# Side-chain substitutions in a nanobody designed against a YbjP/YqhG family protein

The starting design is a 126-residue nanobody, modelled against a YbjP/YqhG family protein from Mesorhizobium, or possibly one domain of it. All structures and effects on binding are computed, and none has been tested experimentally.

Target sequence: MKTLSGPLLALAALLSQPAWAGPAADAVGYFYAEGIGMEADESSRDRFTGPARAYLDASDRAFDEREEICLDFGLAVDGQDFDPTEIASTLELDEAANDGAAIVVARFTNFGQPREIEWTLVEENGAWKVADIANEAAGWRVSQFVCE

Starting nanobody, numbered sequentially along the chain: QVQLQESGGGLVQAGGSLRLSCAASGGSIKFRAMAWFRQAPGKAREFAAGINWDGDYTDYEDSVKGRFTISRDNAKNTMYLQMNSLKPEDTAVYYCAARRSPFPWRNFGEKYLSYWGKGTQVTVSS

Modelled complex:
């Protein structure tokens, strides 16, 4: 966690500490709980930055201006539908953060199928924002999507 | 922006039928999932029926399943709710609602719906 990198981290090394999900994992966890299914919703847009935000903005323009669908599945769940109770009961988030950047891996099941979604986040102005999302096993990454 | 207007509400005797319409203006309902919600007096607004953007998936609250049929005519920019075998407990204000995008496909929770009509009253007398 970036906020703990100074002298405080040196002092904290005195004690065994439990693992915890950090603020980047919390930002990702939103999309598996209160914000499930809301990645493309306008109310979630400020949670995105970089390539992910650019893609979502382009997707909105394509839909609003040309009635073209760029994004037709849920990025967090890699599917067009989800069981929120199953996801909530099986979700595990693993965060690796350094110097204002983070990778969070979300592992869960949806309709009995295991999923592993990689989230790339950056800290901007005190908030962790999603810059990229990928499912490597399925072979996709939002930063590589094209929406014209 | 899409604006939604319900019509077709009114007073009907138990066992009767009504057909509600939800006409959209200011934008197309094509590629938008849509739903009907209802709010009985003194109760929270609840899901009644939902339909995905092309109409090949529908879902219903258990108490209306088999009696209500949701449908859409994208060419007329209108969604419908056919309500048969009406009961006094169906008395409510009925709201149509639409989503900005087709996802999620089969979850019609209130939080996924961006545009709402003002509602139409349905009253079922015993």
């Amino acid at each position: 966690m970036k906020t703990l990198s100074g002298p405080l981290l040196a002092l904290a090394a005195l004690l065994s500490q439990p693992a915890w999900a950090g603020p980047a994992a919390d930002a990702v966890g939103y999309f598996y709980a209160e914000g499930i299914g809301m990645e493309a919703d306008e109310s979630s847009r400020d949670r995105f930055t970089g390539p992910a935000r650019a893609y979502l903005d382009a997707s909105d323009r394509a839909f609003d201006e040309r009635e073209e669908i760029c994004l037709d599945f849920g990025l967090a769940v890699d599917g067009q539908d989800f069981d929120p109770t199953e996801i909530a009961s099986t979700l595990e988030l693993d965060e690796a953060a350094n110097d204002g950047a983070a990778i969070v891996v979300a592992r869960f099941t949806n309709f009995g199928q295991p999923r592993e979604i990689e989230w790339t986040l950056v800290e901007e102005n005190g908030a962790w924002k999603v810059a990229d999302i990928a499912n490597e096993a399925a072979g996709w990454r939002v930063s590589q999507f094209v929406c014209e | 922006q899409v604006q939604l207007q319900e019509s077709g509400g009114g007073l009907v005797q138990a066992g009767g039928s009504l057909r509600l319409s939800c006409a959209a203006s200011g934008g197309s309902i094509k590629f938008r999932a849509m739903a009907w919600f209802r709010q009985a007096p003194g109760k929270a607004r609840e899901f009644a029926a939902g339909i995905n953007w092309d109409g090949d998936y529908t879902d219903y609250e258990d108490s209306v399943k088999g009696r209500f049929t949701i449908s859409r005519d994208n060419a007329k920019n209108t969604m419908y709710l056919q309500m048969n075998s009406l009961k006094p407990e169906d008395t409510a204000v009925y709201y149509c609602a639409a989503r900005r995008s087709p996802f999620p496909w089969r979850n019609f929770g209130e939080k996924y719906l961006s545009y709402w009509g003002k509602g139409t009253q349905v009253t079922v007398s015993s």

The binder sits mainly on CDR3, which reaches target loops around E34–M38, I69–F73 and Q80–F82. Binder W105 pairs backbone to backbone with target Q80, while binder R100 and R106 form salt bridges with target D64 and D81, respectively. CDR1 rests against the target's helical F63 and nearby E67 and I69.

## 1. Positions 28 and 112

The first variant changes S to D at position 28 in CDR1 and Y to F at position 112 in CDR3. S28 hydrogen-bonds to target E67, while Y112 bonds to the backbone of target I36 and lies against G37 and M38.

Applied to this binder, the pair is predicted to be detrimental to binding, and no reliable pose emerges. An acid beside E67 or the missing tyrosine hydroxyl could be responsible. The starting design is kept.

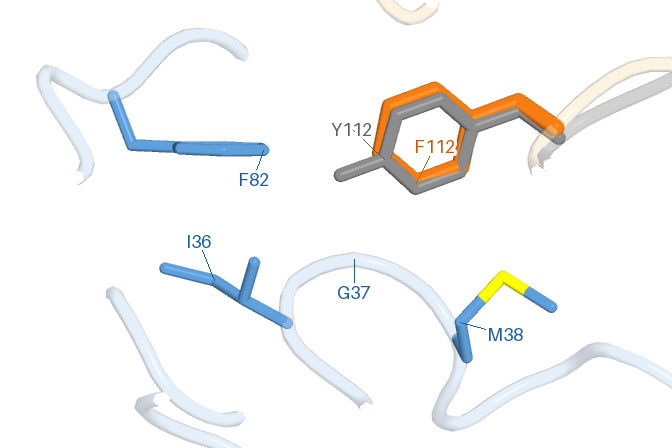
Y to F at position 112 beside target I36, G37, M38 and F82, with the old side chain gray, the new one orange and target residues blue. Only one of the repeated predictions is pictured each time, with dashes for its possible hydrogen bonds; the description keeps to bonds found in a majority of the models.

## 2. Position 32

R to M at position 32 replaces a CDR1 arginine that leans on target F63. If methionine is introduced, the predicted verdict is impairment. The model cannot place the binder confidently, so contacts offer no explanation, although losing positive charge near an acidic surface may contribute. R32 stays.

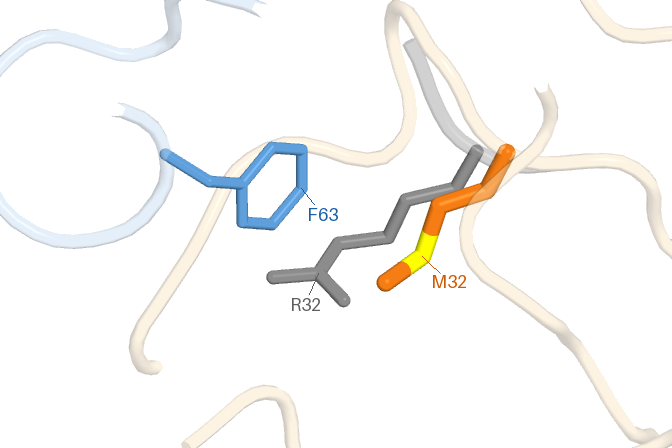
R to M at position 32, with target F63.

## 3. Positions 102 and 107

This variant makes P to L at position 102 and N to Y at position 107, both in CDR3. P102 touches target I69, and N107 hydrogen-bonds to target D81 while resting on F82.

The predicted advantage goes to the starting design, which is retained. The variant has no dependable pose, leaving unclear whether leucine, the bulky tyrosine or both are at fault.

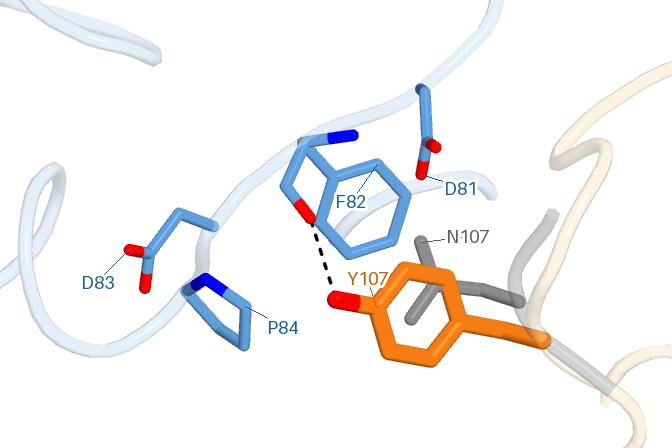
N to Y at position 107, with target D81, F82, D83 and P84.

## 4. Positions 103 and 107

Here CDR3 receives F to W at position 103 and N to H at position 107. F103 lies against target F73 and Q80, and N107 contacts target D81 and F82.

With both in place, the binder is predicted to outperform the starting design. W103 extends its packing to target G37, D72, G74 and F82 and bonds to the G79 backbone. H107 keeps the D81 bond and adds one to the F82 backbone, while binder F31 loses touch with target E67. Broader packing and added hydrogen bonding may both help. Both substitutions are carried forward.

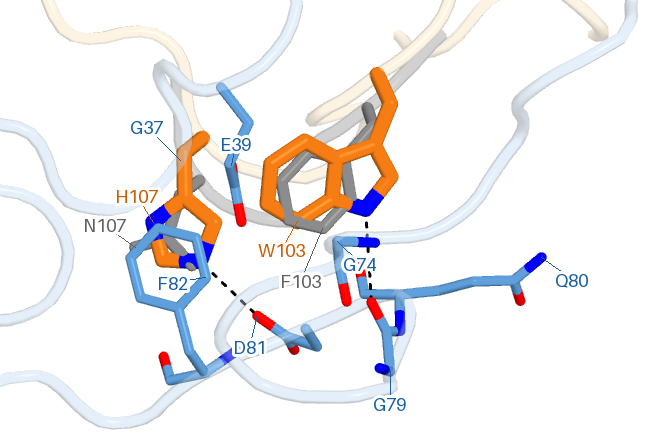
F to W at position 103 and N to H at position 107, with target G37, E39, G74 and G79–F82.

## 5. Positions 111 and 112

K to Y at position 111 accompanies Y to S at position 112. These CDR3 residues bond to the target backbone at E34 and I36, respectively, and both touch M38.

The variant is expected to bind far worse and finds no credible pose. Losing the lysine charge and the ring at 112 together plausibly releases this target loop. Neither substitution is kept.

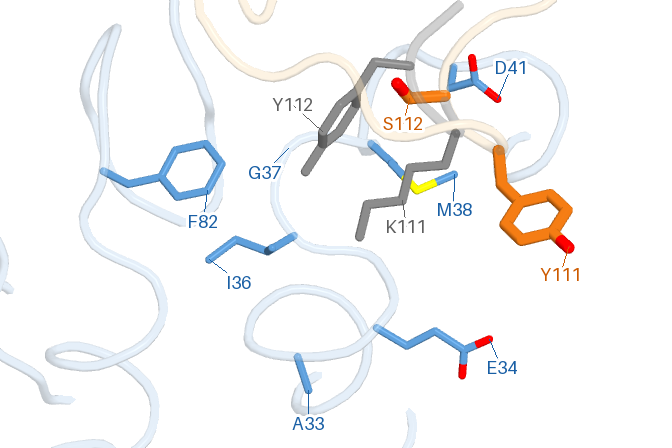
K to Y at position 111 and Y to S at position 112, with target residues including E34, I36, G37 and M38.

## 6. Position 114

S to N at position 114 alters a CDR3 serine that only grazes target D41. In a word, the prediction is better. N114 hydrogen-bonds to D41, probably because its longer amide side chain spans a gap that serine cannot. This becomes the best design so far.

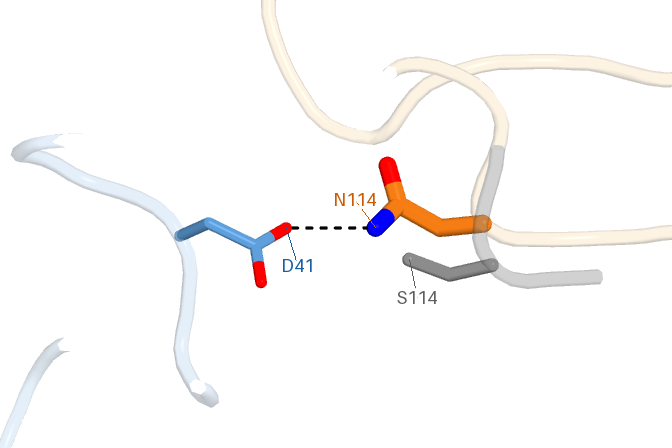
S to N at position 114, with target D41.

## 7. Position 28

S to A at position 28 removes a hydroxyl that now only brushes target E67. The substitution is predicted to be neutral for binding.

A28 sits marginally against target D64. Binder K30 gains contacts with target F63 and D64, while F31 leaves target F63 and I69, and R100 loses its bridge to target D60. These shifts may offset one another. S28 is retained.

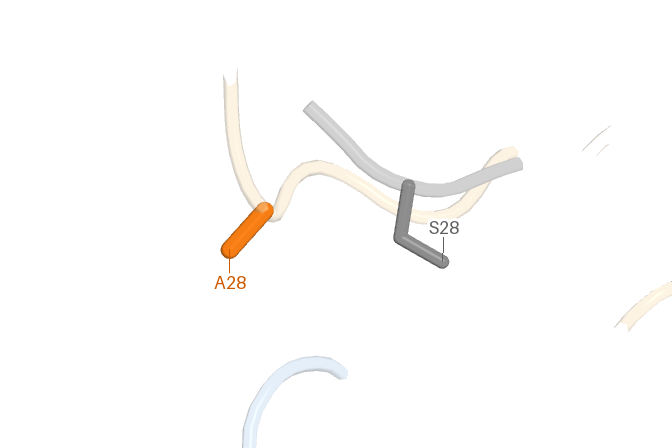
S to A at position 28, with the old binder overlaid on the new pose and no target residue near enough to draw.

## 8. Position 100

R to Y at position 100 replaces the CDR3 arginine that bridges to D60 and D64 on a target helix. With tyrosine introduced, the computed verdict is severe impairment.

Y100 scarcely reaches target F63, and binder N114 loses its bond to target D41. A neutral ring cannot replace the salt bridges, which probably hold the surrounding loop in position. R100 stays.

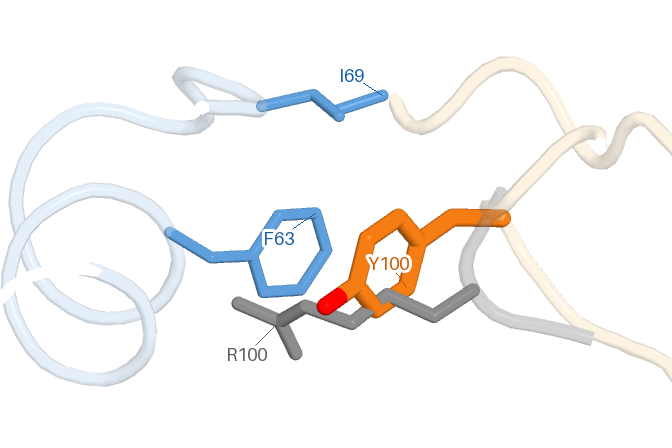
R to Y at position 100, with the old binder overlaid on the new pose, beside target F63 and I69.

## 9. Positions 32 and 107

This variant combines R to P at position 32 with H to V at position 107. R32 rests on target F63, while H107 bonds to target D81 and the F82 backbone and touches F82 and P84.

The predicted advantage lies with the best design so far, which stands. P32 still meets F63, but V107, unable to hydrogen-bond through its side chain, makes no lasting contact. Binder W105 loses its backbone pairing with target Q80, and K30 takes over from F31 at target F63. The polar losses are a plausible cause, though proline may also contribute.

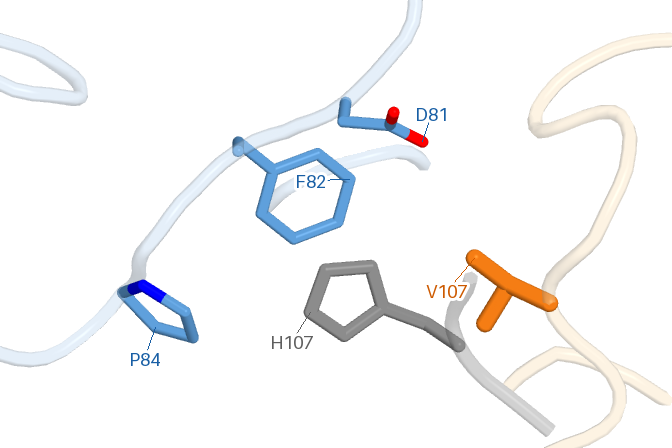
H to V at position 107, with target D81, F82 and P84.

## 10. Positions 103 and 114

W to F at position 103 is paired with N to R at position 114. W103 covers target G37, E39 and D72–G74, and N114 bonds to target D41.

With these in place, the binder is predicted to underperform the best design so far. F103 gives up E39 and D72 for Q80 and F82, and R114 trades D41 for a salt bridge with target E42. Either exchange could account for the decline, and neither is adopted.

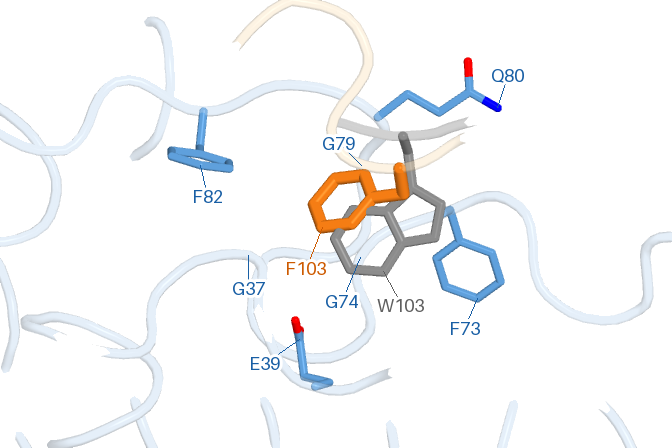
W to F at position 103, with target G37, E39, F73, G74, G79, Q80 and F82.

## 11. Positions 28 and 30

CDR1 receives S to D at position 28 and K to R at position 30, where both original residues only skim target E67. The variant is expected to bind about equally well.

D28 remains marginal, and R30 finds no stable partner. Binder R100 gains contacts with target D60 and F63, and K111 with target M38, while F31 leaves F63. Positions 28 and 30 appear peripheral, and the design is left unchanged.

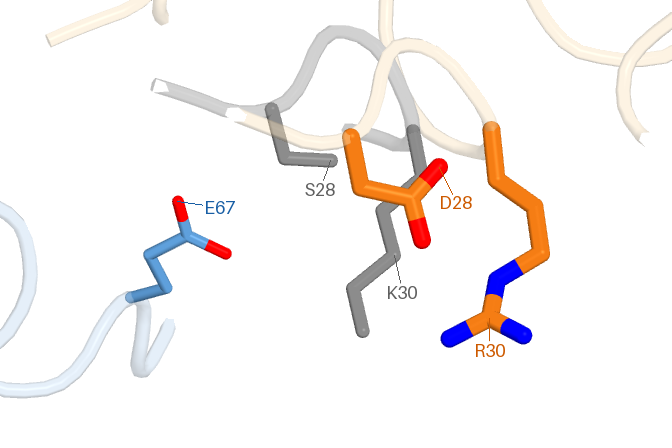
S to D at position 28 and K to R at position 30, with target E67.

## 12. Positions 101 and 102

S to R at position 101 and P to R at position 102 alter adjacent CDR3 residues. S101 has no consistent target contact, and P102 touches target I69.

The predicted effect, in a word, is improvement. R101 bridges to target D60, lies on A40 and bonds to its backbone, despite approaching the like-charged target R45. R102 keeps I69 and bridges to target D72. Binder R100 and K111 also settle onto target F63 and M38, respectively. Charge complementarity is the likely reason, although each arginine's share is unknown. Both are carried forward.

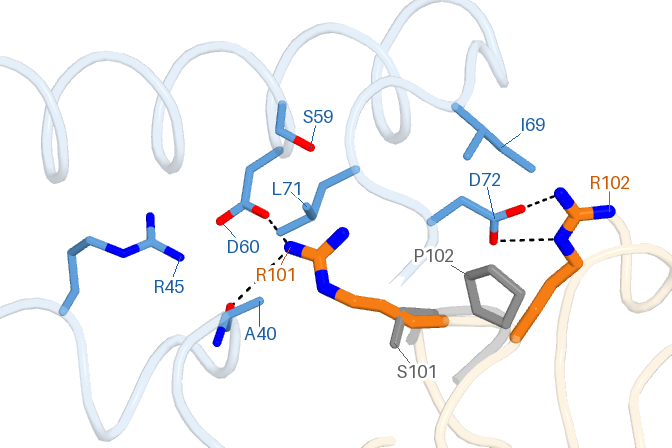
S to R at position 101 and P to R at position 102, with target residues including A40, R45, D60, I69 and D72.

## 13. Position 103

W to F at position 103 is now made alone. The tryptophan spans target G37, E39, A40, D72–G74 and Q80.

Applied to this binder, phenylalanine is predicted to weaken binding. It gains target V77, G79 and F82 but loses E39, A40 and D72, suggesting that the larger indole better joins the two target loops carrying these residues. W103 stays.

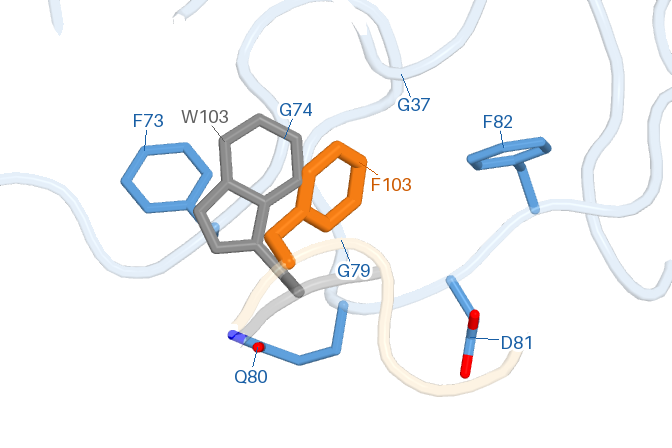
W to F at position 103, with target G37, F73, G74 and G79–F82.

## 14. Position 104

P to A at position 104 replaces a CDR3 proline resting on target F82. If alanine is introduced, impairment is the predicted result.

A104 keeps F82 and pairs with the target Q80 backbone, but binder W105 loses both its pairing and its packing there. Binder R99 gains a bond to the target G37 backbone, while N114 releases target D41. Proline probably holds the loop in register, and it is retained.

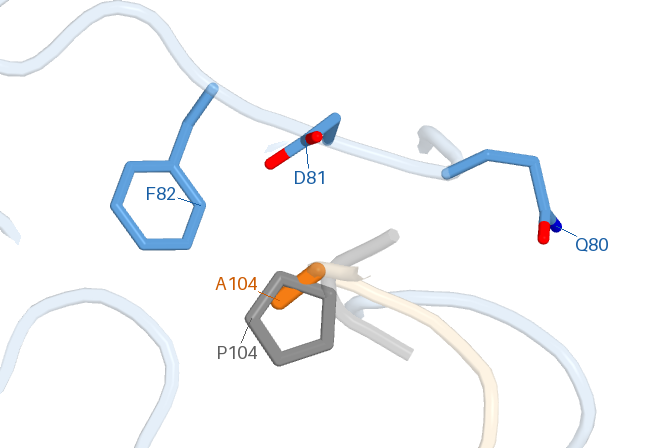
P to A at position 104, with target Q80, D81 and F82.

## 15. Position 112

Y to F at position 112, made alone, removes the hydroxyl from a residue that bonds to the target I36 backbone and covers G37 and M38.

The predicted comparison favors the best design so far. F112 keeps the packing and adds target F82, but the hydrogen bond disappears. The hydroxyl therefore seems important, which may also explain the first variant. Y112 stays.

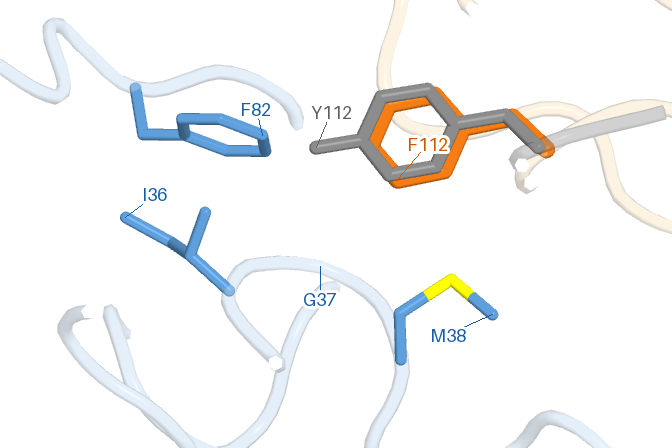
Y to F at position 112, with target I36, G37, M38 and F82.

## 16. Position 102

R to W at position 102 replaces the arginine that touches target I69 and bridges to D72. With tryptophan in place, the binder is predicted to fall behind the best design so far.

W102 touches both residues but forms no salt bridge. Binder S28, R100 and W103 also lose contacts with target E67, F63 and D72, respectively. Charge apparently serves this site better than bulk, and R102 is kept.

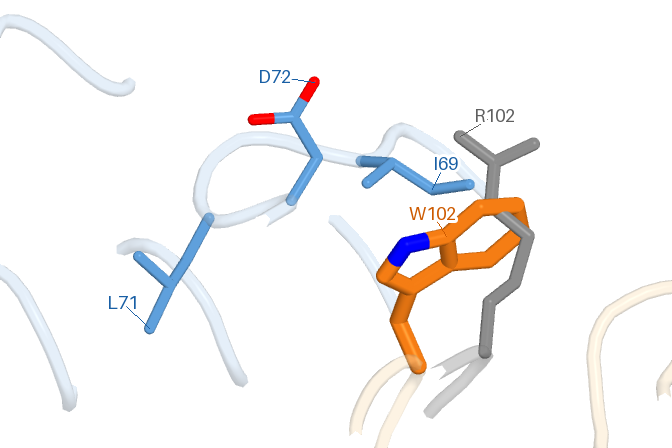
R to W at position 102, with target I69, L71 and D72.

## The resulting design and what the target favors

The best design overall is variant 12, which differs from the start by R101, R102, W103, H107 and N114. It is predicted to bind far better than the starting design, with moderate confidence in the modelled interface.

Final sequence: QVQLQESGGGLVQAGGSLRLSCAASGGSIKFRAMAWFRQAPGKAREFAAGINWDGDYTDYEDSVKGRFTISRDNAKNTMYLQMNSLKPEDTAVYYCAARRRRWPWRHFGEKYLNYWGKGTQVTVSS

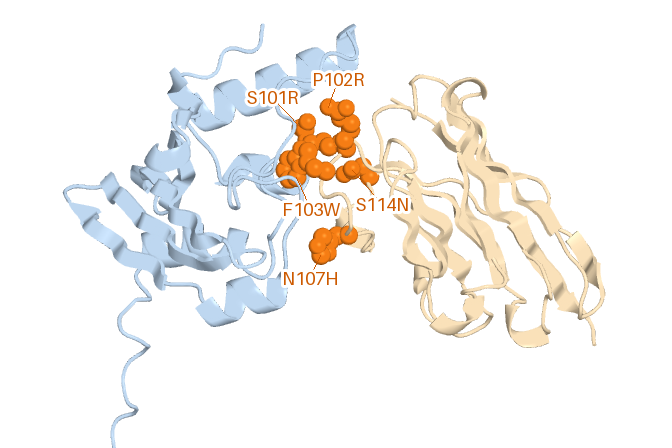
The final complex, with the target pale blue, the binder pale orange and side chains that differ from the start as orange spheres.

The predictions favor a positively charged CDR3 facing the target's acids. Binder R100 bridges to target E42, D60 and D64, R101 to D60, R102 to D72 and R106 to D81, though R106 is never varied. They also favor tryptophan at binder position 103 between the target loops, and proline at 104, apparently to preserve the pairing of binder W105 with target Q80.

Toward the edges, the preferred side chains donate hydrogen bonds: binder H107 to target D81, Y112 to the I36 backbone and N114 to D41. Binder K111 and R32 are best left in place, although the evidence is less direct, while positions 28 and 30 appear tolerant. The predictions argue against aromatic replacements for the arginines at 100 and 102, a smaller ring at 103, alanine at 104 and loss of the hydroxyl at 112.